Q: A helix-borne arginine, touched by both antibody loops and framework, marks this site on a helix-turn-helix protein from Gammaproteobacteria.

The target is: MEGKHNSAQGDFAAQLTERFGLLLTQKQLAELLGRSTGGLRYSLCSPSDARTRALKACGCRIGRRVYYPAIEVARIISVADDE

The starting antibody Fv is: VH: QITLKESGPTLVKPTQTLTLTCTFSGFSLKKDSLSVSWIRQPPGKALEWLASIDWDDEEYNNPSLKSRLTVTKDTSKNQVVLTMTNMDPVDTATYYCARPRGYFSIIQWPKVWGQGTLVTVSS VL: DIQMTQSPSSLSTSVGDRVTITCRASQGDRQVLAWYQQKPGKAPKLLIYAFSLRQSGVASRFSGSGSGTDFTFTISSLQPEDVATYFCQQLYSDLHTFGQGTKLEIK

Predicted complex (target, then binder):
Amino acid sequence: MEGKHNSAQGDFAAQLTERFGLLLTQKQLAELLGRSTGGLRYSLCSPSDARTRALKACGCRIGRRVYYPAIEVARIISVADDE
Amino acid sequence: QITLKESGPTLVKPTQTLTLTCTFSGFSLKKDSLSVSWIRQPPGKALEWLASIDWDDEEYNNPSLKSRLTVTKDTSKNQVVLTMTNMDPVDTATYYCARPRGYFSIIQWPKVWGQGTLVTVSS
Amino acid sequence: DIQMTQSPSSLSTSVGDRVTITCRASQGDRQVLAWYQQKPGKAPKLLIYAFSLRQSGVASRFSGSGSGTDFTFTISSLQPEDVATYFCQQLYSDLHTFGQGTKLEIK
Repeated sequence: MEGKHNSAQGDFAAQLTERFGLLLTQKQLAELLGRSTGGLRYSLCSPSDARTRALKACGCRIGRRVYYPAIEVARIISVADDE
Repeated sequence: QITLKESGPTLVKPTQTLTLTCTFSGFSLKKDSLSVSWIRQPPGKALEWLASIDWDDEEYNNPSLKSRLTVTKDTSKNQVVLTMTNMDPVDTATYYCARPRGYFSIIQWPKVWGQGTLVTVSS
Repeated sequence: DIQMTQSPSSLSTSVGDRVTITCRASQGDRQVLAWYQQKPGKAPKLLIYAFSLRQSGVASRFSGSGSGTDFTFTISSLQPEDVATYFCQQLYSDLHTFGQGTKLEIK
């Protein structure tokens, strides 16, 4: 049972890495999540749930921009949505 | 339960302006940080994205229709309103509003759709 | 002007068969894809988003994958309730584009 979830998460992480490389930009993260870049920025500034806080926390500042590791993004968003 | 319902005229004449309202039940739009989209489908044809309005009233429009579309929120009435000018018979379609599920989702792919309303543009 | 070309346009097959539907983007290398099911007279239902993530409540027989500009939707074992039209949707540079649809029937 547990192997199915781990394997699916690993497969998704590989897909994100293949598509975007090791790090996602904020624009790429917004598109992955189906939302505008502005909406994502707002949510990350004032996180209202655990998943959003986790995404904010995995951000890496490089120069003036924040990037998001594909492996961490895949881990955080691969959990099924709540009702 | 979050539900959406499209309302407005079902018949408009060419050149008229269409106004459609998406009314939300089961949550407060005032507290919502999620986007709302308008999508249409001509009979027997593909879906076409029209516009989305975000939490900060930022509007994103299909470039081919941008000059004809306006989307606004009315949080006091729990409604999102689509206005489309200069209607033409080719605009005959079922119009849907859609949004993500729940109050607090970082993932905003449209999971909840209204039942749709058919708008016929004819003389 | 990114186009999504979906194939086949229609498909008739048997219960239990594996179904494969493809969408091809005309350009780009960073589009994000979703897949919808639409039954007659009903609004679309989101099945797959972000390439391969299944929406809550969607049966495990539905899956998505993709590489480059080619994306695949699969039903591993067709069930009678899967008769519907299926659409892909891409999001690229804030532009939403839908495929033309694939009408799926059972012989």

How should I read the comparisons?

A: All structures and outcomes are computed, not measured, and real binding may differ. Numbering runs sequentially along each chain, and antibody residues are marked VH or VL.

Q: What do VL Ala50 to Thr, Ser52 to His and Tyr92 to Ser do together?

A: The candidate is predicted to bind worse than the start, which remains the current lead. Originally, VL Ala50 rests against target Phe12 and Leu32, VL Ser52 hydrogen-bonds to target Gln15, and VL Tyr92 grazes target Glu31. Crowding is possible, but the candidate cannot be placed reliably.

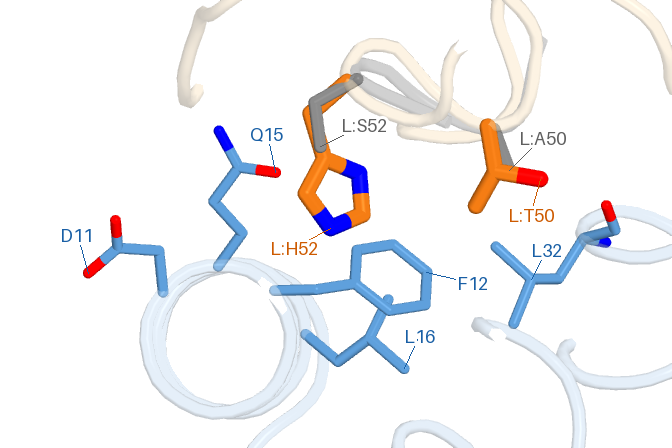
VL Ser52 to His and Ala50 to Thr, overlaid on the starting pose near target Phe12, Gln15 and Leu32, with old side chains gray, new ones orange and the target blue. In every panel, a dashed line is a polar contact in that particular model; the text goes by what most predictions agree on, which may be fewer bonds.

Q: And VH Asp54 to Glu with Phe104 to Tyr?

A: A predicted gain, and both carry forward. The longer VH Glu54 keeps the hydrogen bond to target Ser36, while the VH 104 ring retains target Ser48 but leaves Asp49. These contacts single out neither replacement.

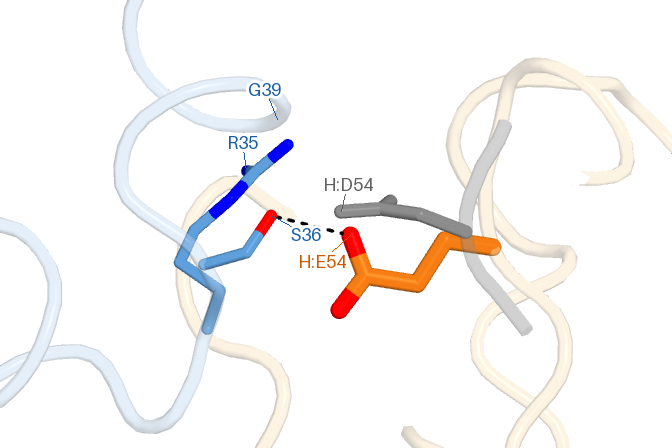
VH Asp54 to Glu beside target Ser36.

Q: What about VL Tyr92 to Asn?

A: It is expected to reduce affinity and is dropped. Either side chain only brushes target Glu31, and VL Ser93 even gains a hydrogen bond to target Lys27, so the contacts leave this unexplained.

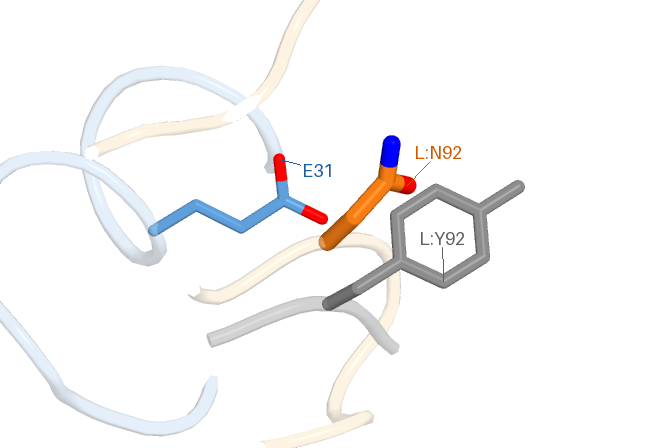
VL Tyr92 to Asn near target Glu31.

Q: How do VH Trp55 to Tyr, VL Ser56 to Lys and VL Ser93 to Asn fare?

A: This candidate is expected to be a stronger binder and becomes the current lead. VL Asn93 keeps its backbone hydrogen bond to target Glu31 and adds a side-chain bond to target Lys27. The VH 55 ring still meets target Tyr42, and VL 56 stays peripheral, near target Asp81. The new bond may help, though three things change at once.

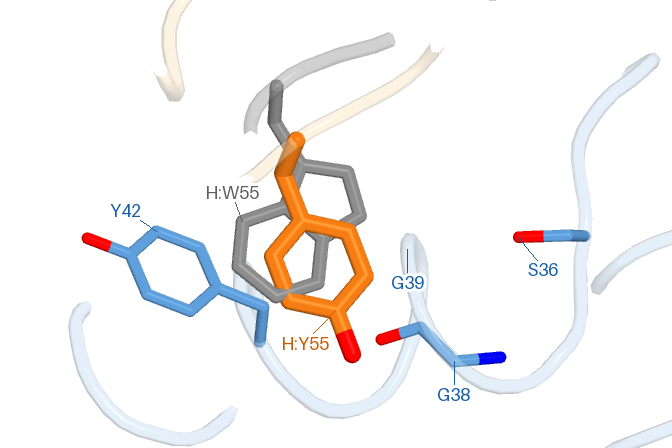
VH Trp55 to Tyr beside target Gly39 and Tyr42.

Q: Suppose we change VH Tyr55 to Phe?

A: It is predicted to bind better and is kept. Without its hydroxyl, the ring still lies against target Tyr42 and also meets Arg35, suggesting that a nonpolar ring fits more comfortably. Contacts shift elsewhere too, including a new hydrogen bond from VL Gln31 to target Arg19.

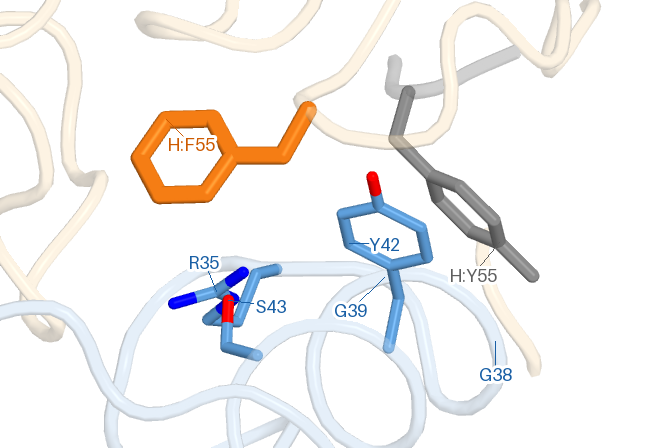
VH Tyr55 to Phe near target Arg35 and Tyr42.

Q: What happens with VL Asp94 to Thr?

A: A predicted loss, so aspartate stays. Both touch target Ser36, but threonine loses the hydrogen bond to the backbone of target Thr37, perhaps because it lacks the carboxylate's reach.

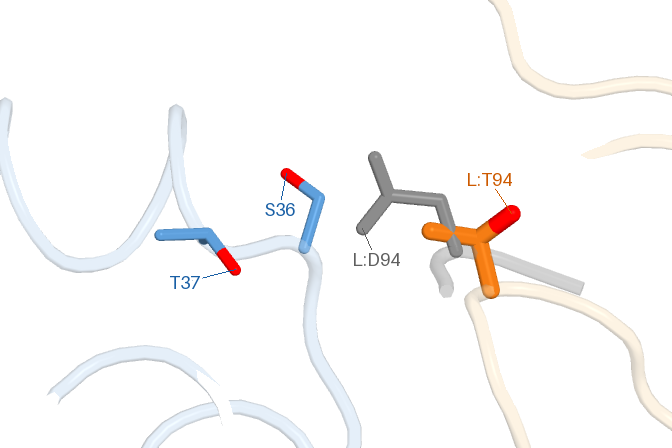
VL Asp94 to Thr beside target Ser36 and Thr37.

Q: And VL Leu91 to Arg?

A: Predicted affinity is essentially unchanged, and leucine stays. Arginine keeps contact with target Gly34 and Arg35, giving up packing against target Glu31 for a hydrogen bond to that Arg35's backbone. The two effects may cancel.

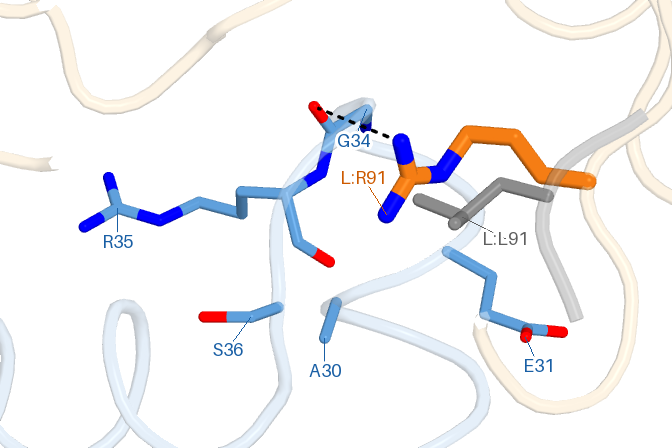
VL Leu91 to Arg near target Glu31, Gly34 and Arg35.

Q: What of VH Glu54 to Gln, VH Arg101 to His and VL Asn93 to Phe?

A: The candidate is expected to be a far weaker binder and is set aside. VH Gln54 loses the hydrogen bonds to target Ser36, and VL Phe93 those to target Lys27 and Glu31. VH 101 moves from target Glu83 to Asp81. The missing bonds are a likely cause, though their shares cannot be separated.

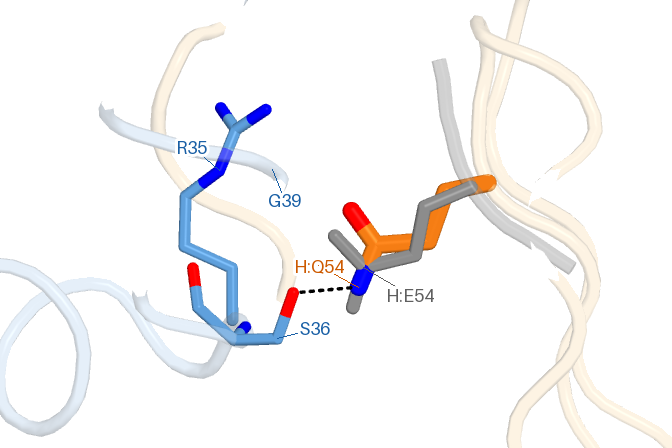
VH Glu54 to Gln beside target Ser36.

Q: How about VH Asp32 to Asn with Arg101 to Tyr?

A: The pair is expected to reduce affinity, so neither is kept. VH 32 loses a faint contact with target Tyr42. VH Tyr101 spreads from target Glu83 onto Asp81 and Asp82, and VH Arg99 gains a salt bridge to target Glu83. Removing a positive charge beside this acidic tail might outweigh those additions.

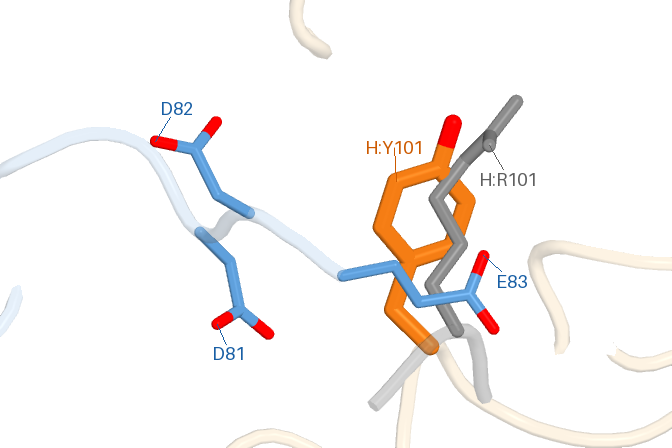
VH Arg101 to Tyr near target Asp81, Asp82 and Glu83.

Q: What does VL Phe51 to Ala do?

A: It brings a large predicted loss, and the current lead stands. Phenylalanine nestles among target Leu16, Arg19, Phe20 and Leu32, whereas alanine scarcely reaches the arginine. That probably leaves a largely hydrophobic patch uncovered.

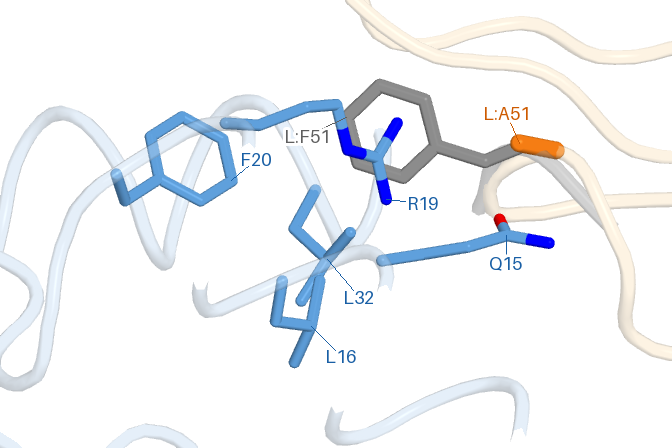
VL Phe51 to Ala among target Leu16, Arg19, Phe20 and Leu32.

Q: And returning VL Asn93 to Ser?

A: That is predicted to bind far worse, so asparagine stays. The backbone bond to target Glu31 survives, but the side-chain bond to target Lys27 disappears. This isolates one of the earlier three replacements and suggests that the amide's reach matters.

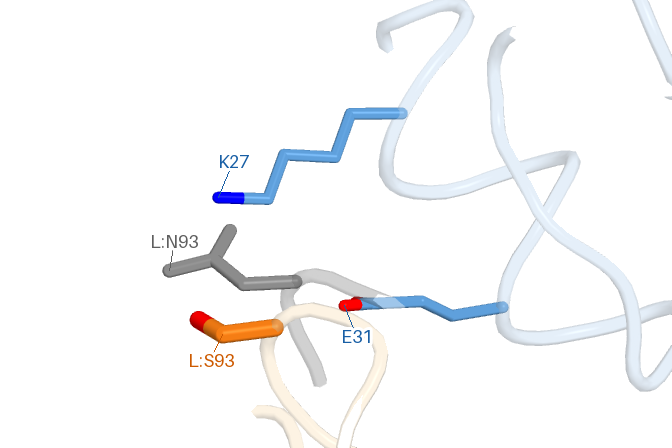
VL Asn93 to Ser beside target Lys27 and Glu31.

Q: What comes of VL Leu91 to Tyr?

A: It is expected to be a weaker binder and is dropped. Tyrosine retains leucine's contacts with target Glu31, Gly34 and Arg35, adding hydrogen bonds to the target backbone at Arg35 and Ser36. Elsewhere, VL Lys56 loses a salt bridge to target Asp82, but the contacts offer no clear cause.

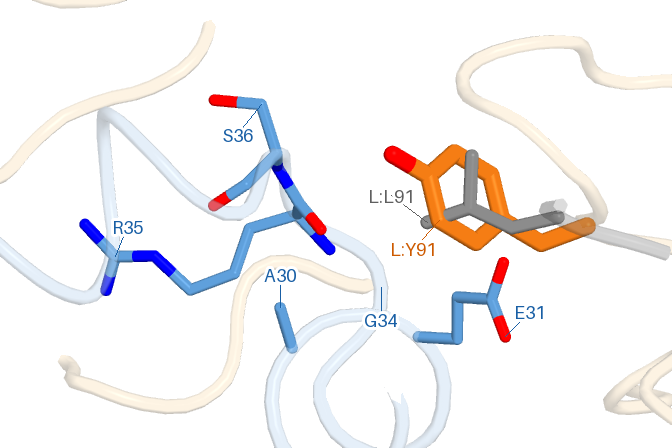
VL Leu91 to Tyr near target Glu31, Arg35 and Ser36.

Q: And VH Glu54 to Trp?

A: A large predicted loss, so glutamate remains. It hydrogen-bonds to both the side chain and backbone of target Ser36. A bulky indole may be unable to do so, although the candidate's placement is too uncertain to tell.

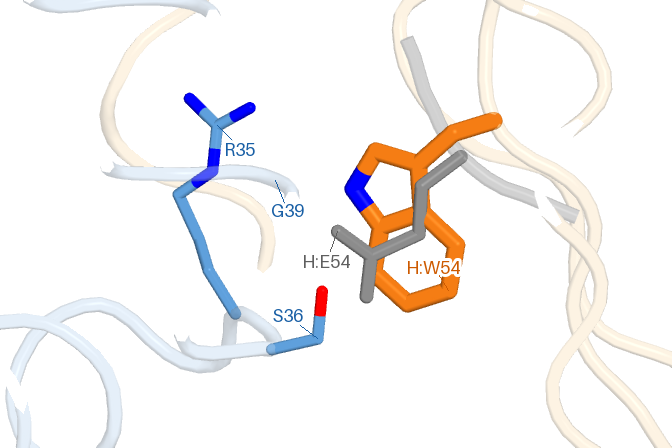
VH Glu54 to Trp near target Arg35, Ser36 and Gly39.

Q: How does VL Phe51 to Trp compare?

A: It is expected to reduce affinity sharply, and phenylalanine stays. Tryptophan keeps the same neighbours and adds target Phe12 and Gln15, while VL Gln31 loses its bond to target Arg19. The larger ring may touch more yet fit less well.

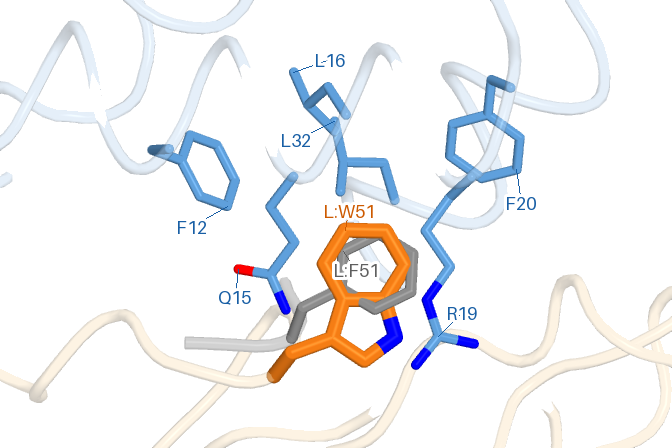
VL Phe51 to Trp among target Phe12, Gln15, Leu16 and Arg19.

Q: What about VH Ser35 to Gln?

A: It is expected to enhance affinity and is adopted. Serine makes no lasting target contact, whereas glutamine hydrogen-bonds to the backbone of target Gly34. Its extra length plausibly bridges the gap.

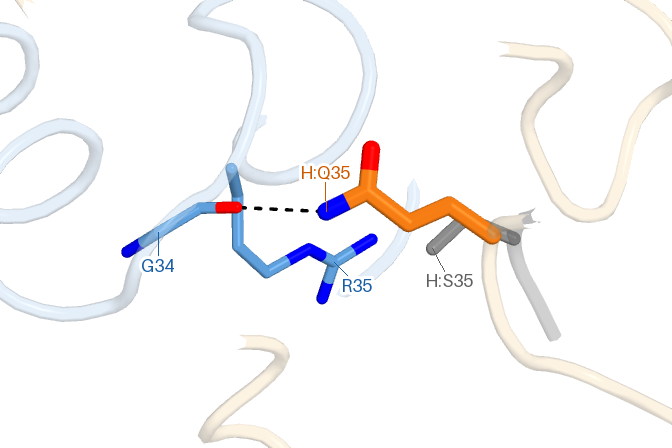
VH Ser35 to Gln beside target Gly34 and Arg35.

Q: Which candidate ranks highest overall?

A: That one, predicted to bind far better than the start. It carries VH Gln35, Glu54, Phe55 and Tyr104, with VL Lys56 and Asn93.

Its sequence is: VH: QITLKESGPTLVKPTQTLTLTCTFSGFSLKKDSLQVSWIRQPPGKALEWLASIEFDDEEYNNPSLKSRLTVTKDTSKNQVVLTMTNMDPVDTATYYCARPRGYYSIIQWPKVWGQGTLVTVSS VL: DIQMTQSPSSLSTSVGDRVTITCRASQGDRQVLAWYQQKPGKAPKLLIYAFSLRQKGVASRFSGSGSGTDFTFTISSLQPEDVATYFCQQLYNDLHTFGQGTKLEIK

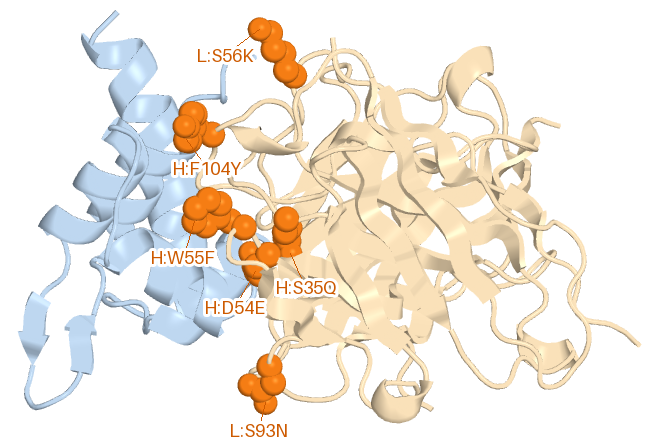
The whole final complex, with the target pale blue, the antibody pale orange and side chains that differ from the start as orange spheres.

Q: So what does this target want from a binder?

A: The predictions favor phenylalanine at VL 51, against target Leu16, Arg19, Phe20 and Leu32, and at VH 55, against target Tyr42. They also favor polar side chains with enough reach: VH Gln35 to target Gly34, VH Glu54 to target Ser36, VL Asn93 to target Lys27, and VL Asp94 to target Thr37. VH Ile106, VH Trp109 and VL Leu53 supply further hydrophobic packing, though none is varied.

They disfavor alanine or tryptophan at VL 51, tryptophan at VH 54, tyrosine at VL 91, asparagine at VL 92, and giving up the hydrogen bonds at VL 93 and 94. Extra contacts alone do not ensure better predicted binding.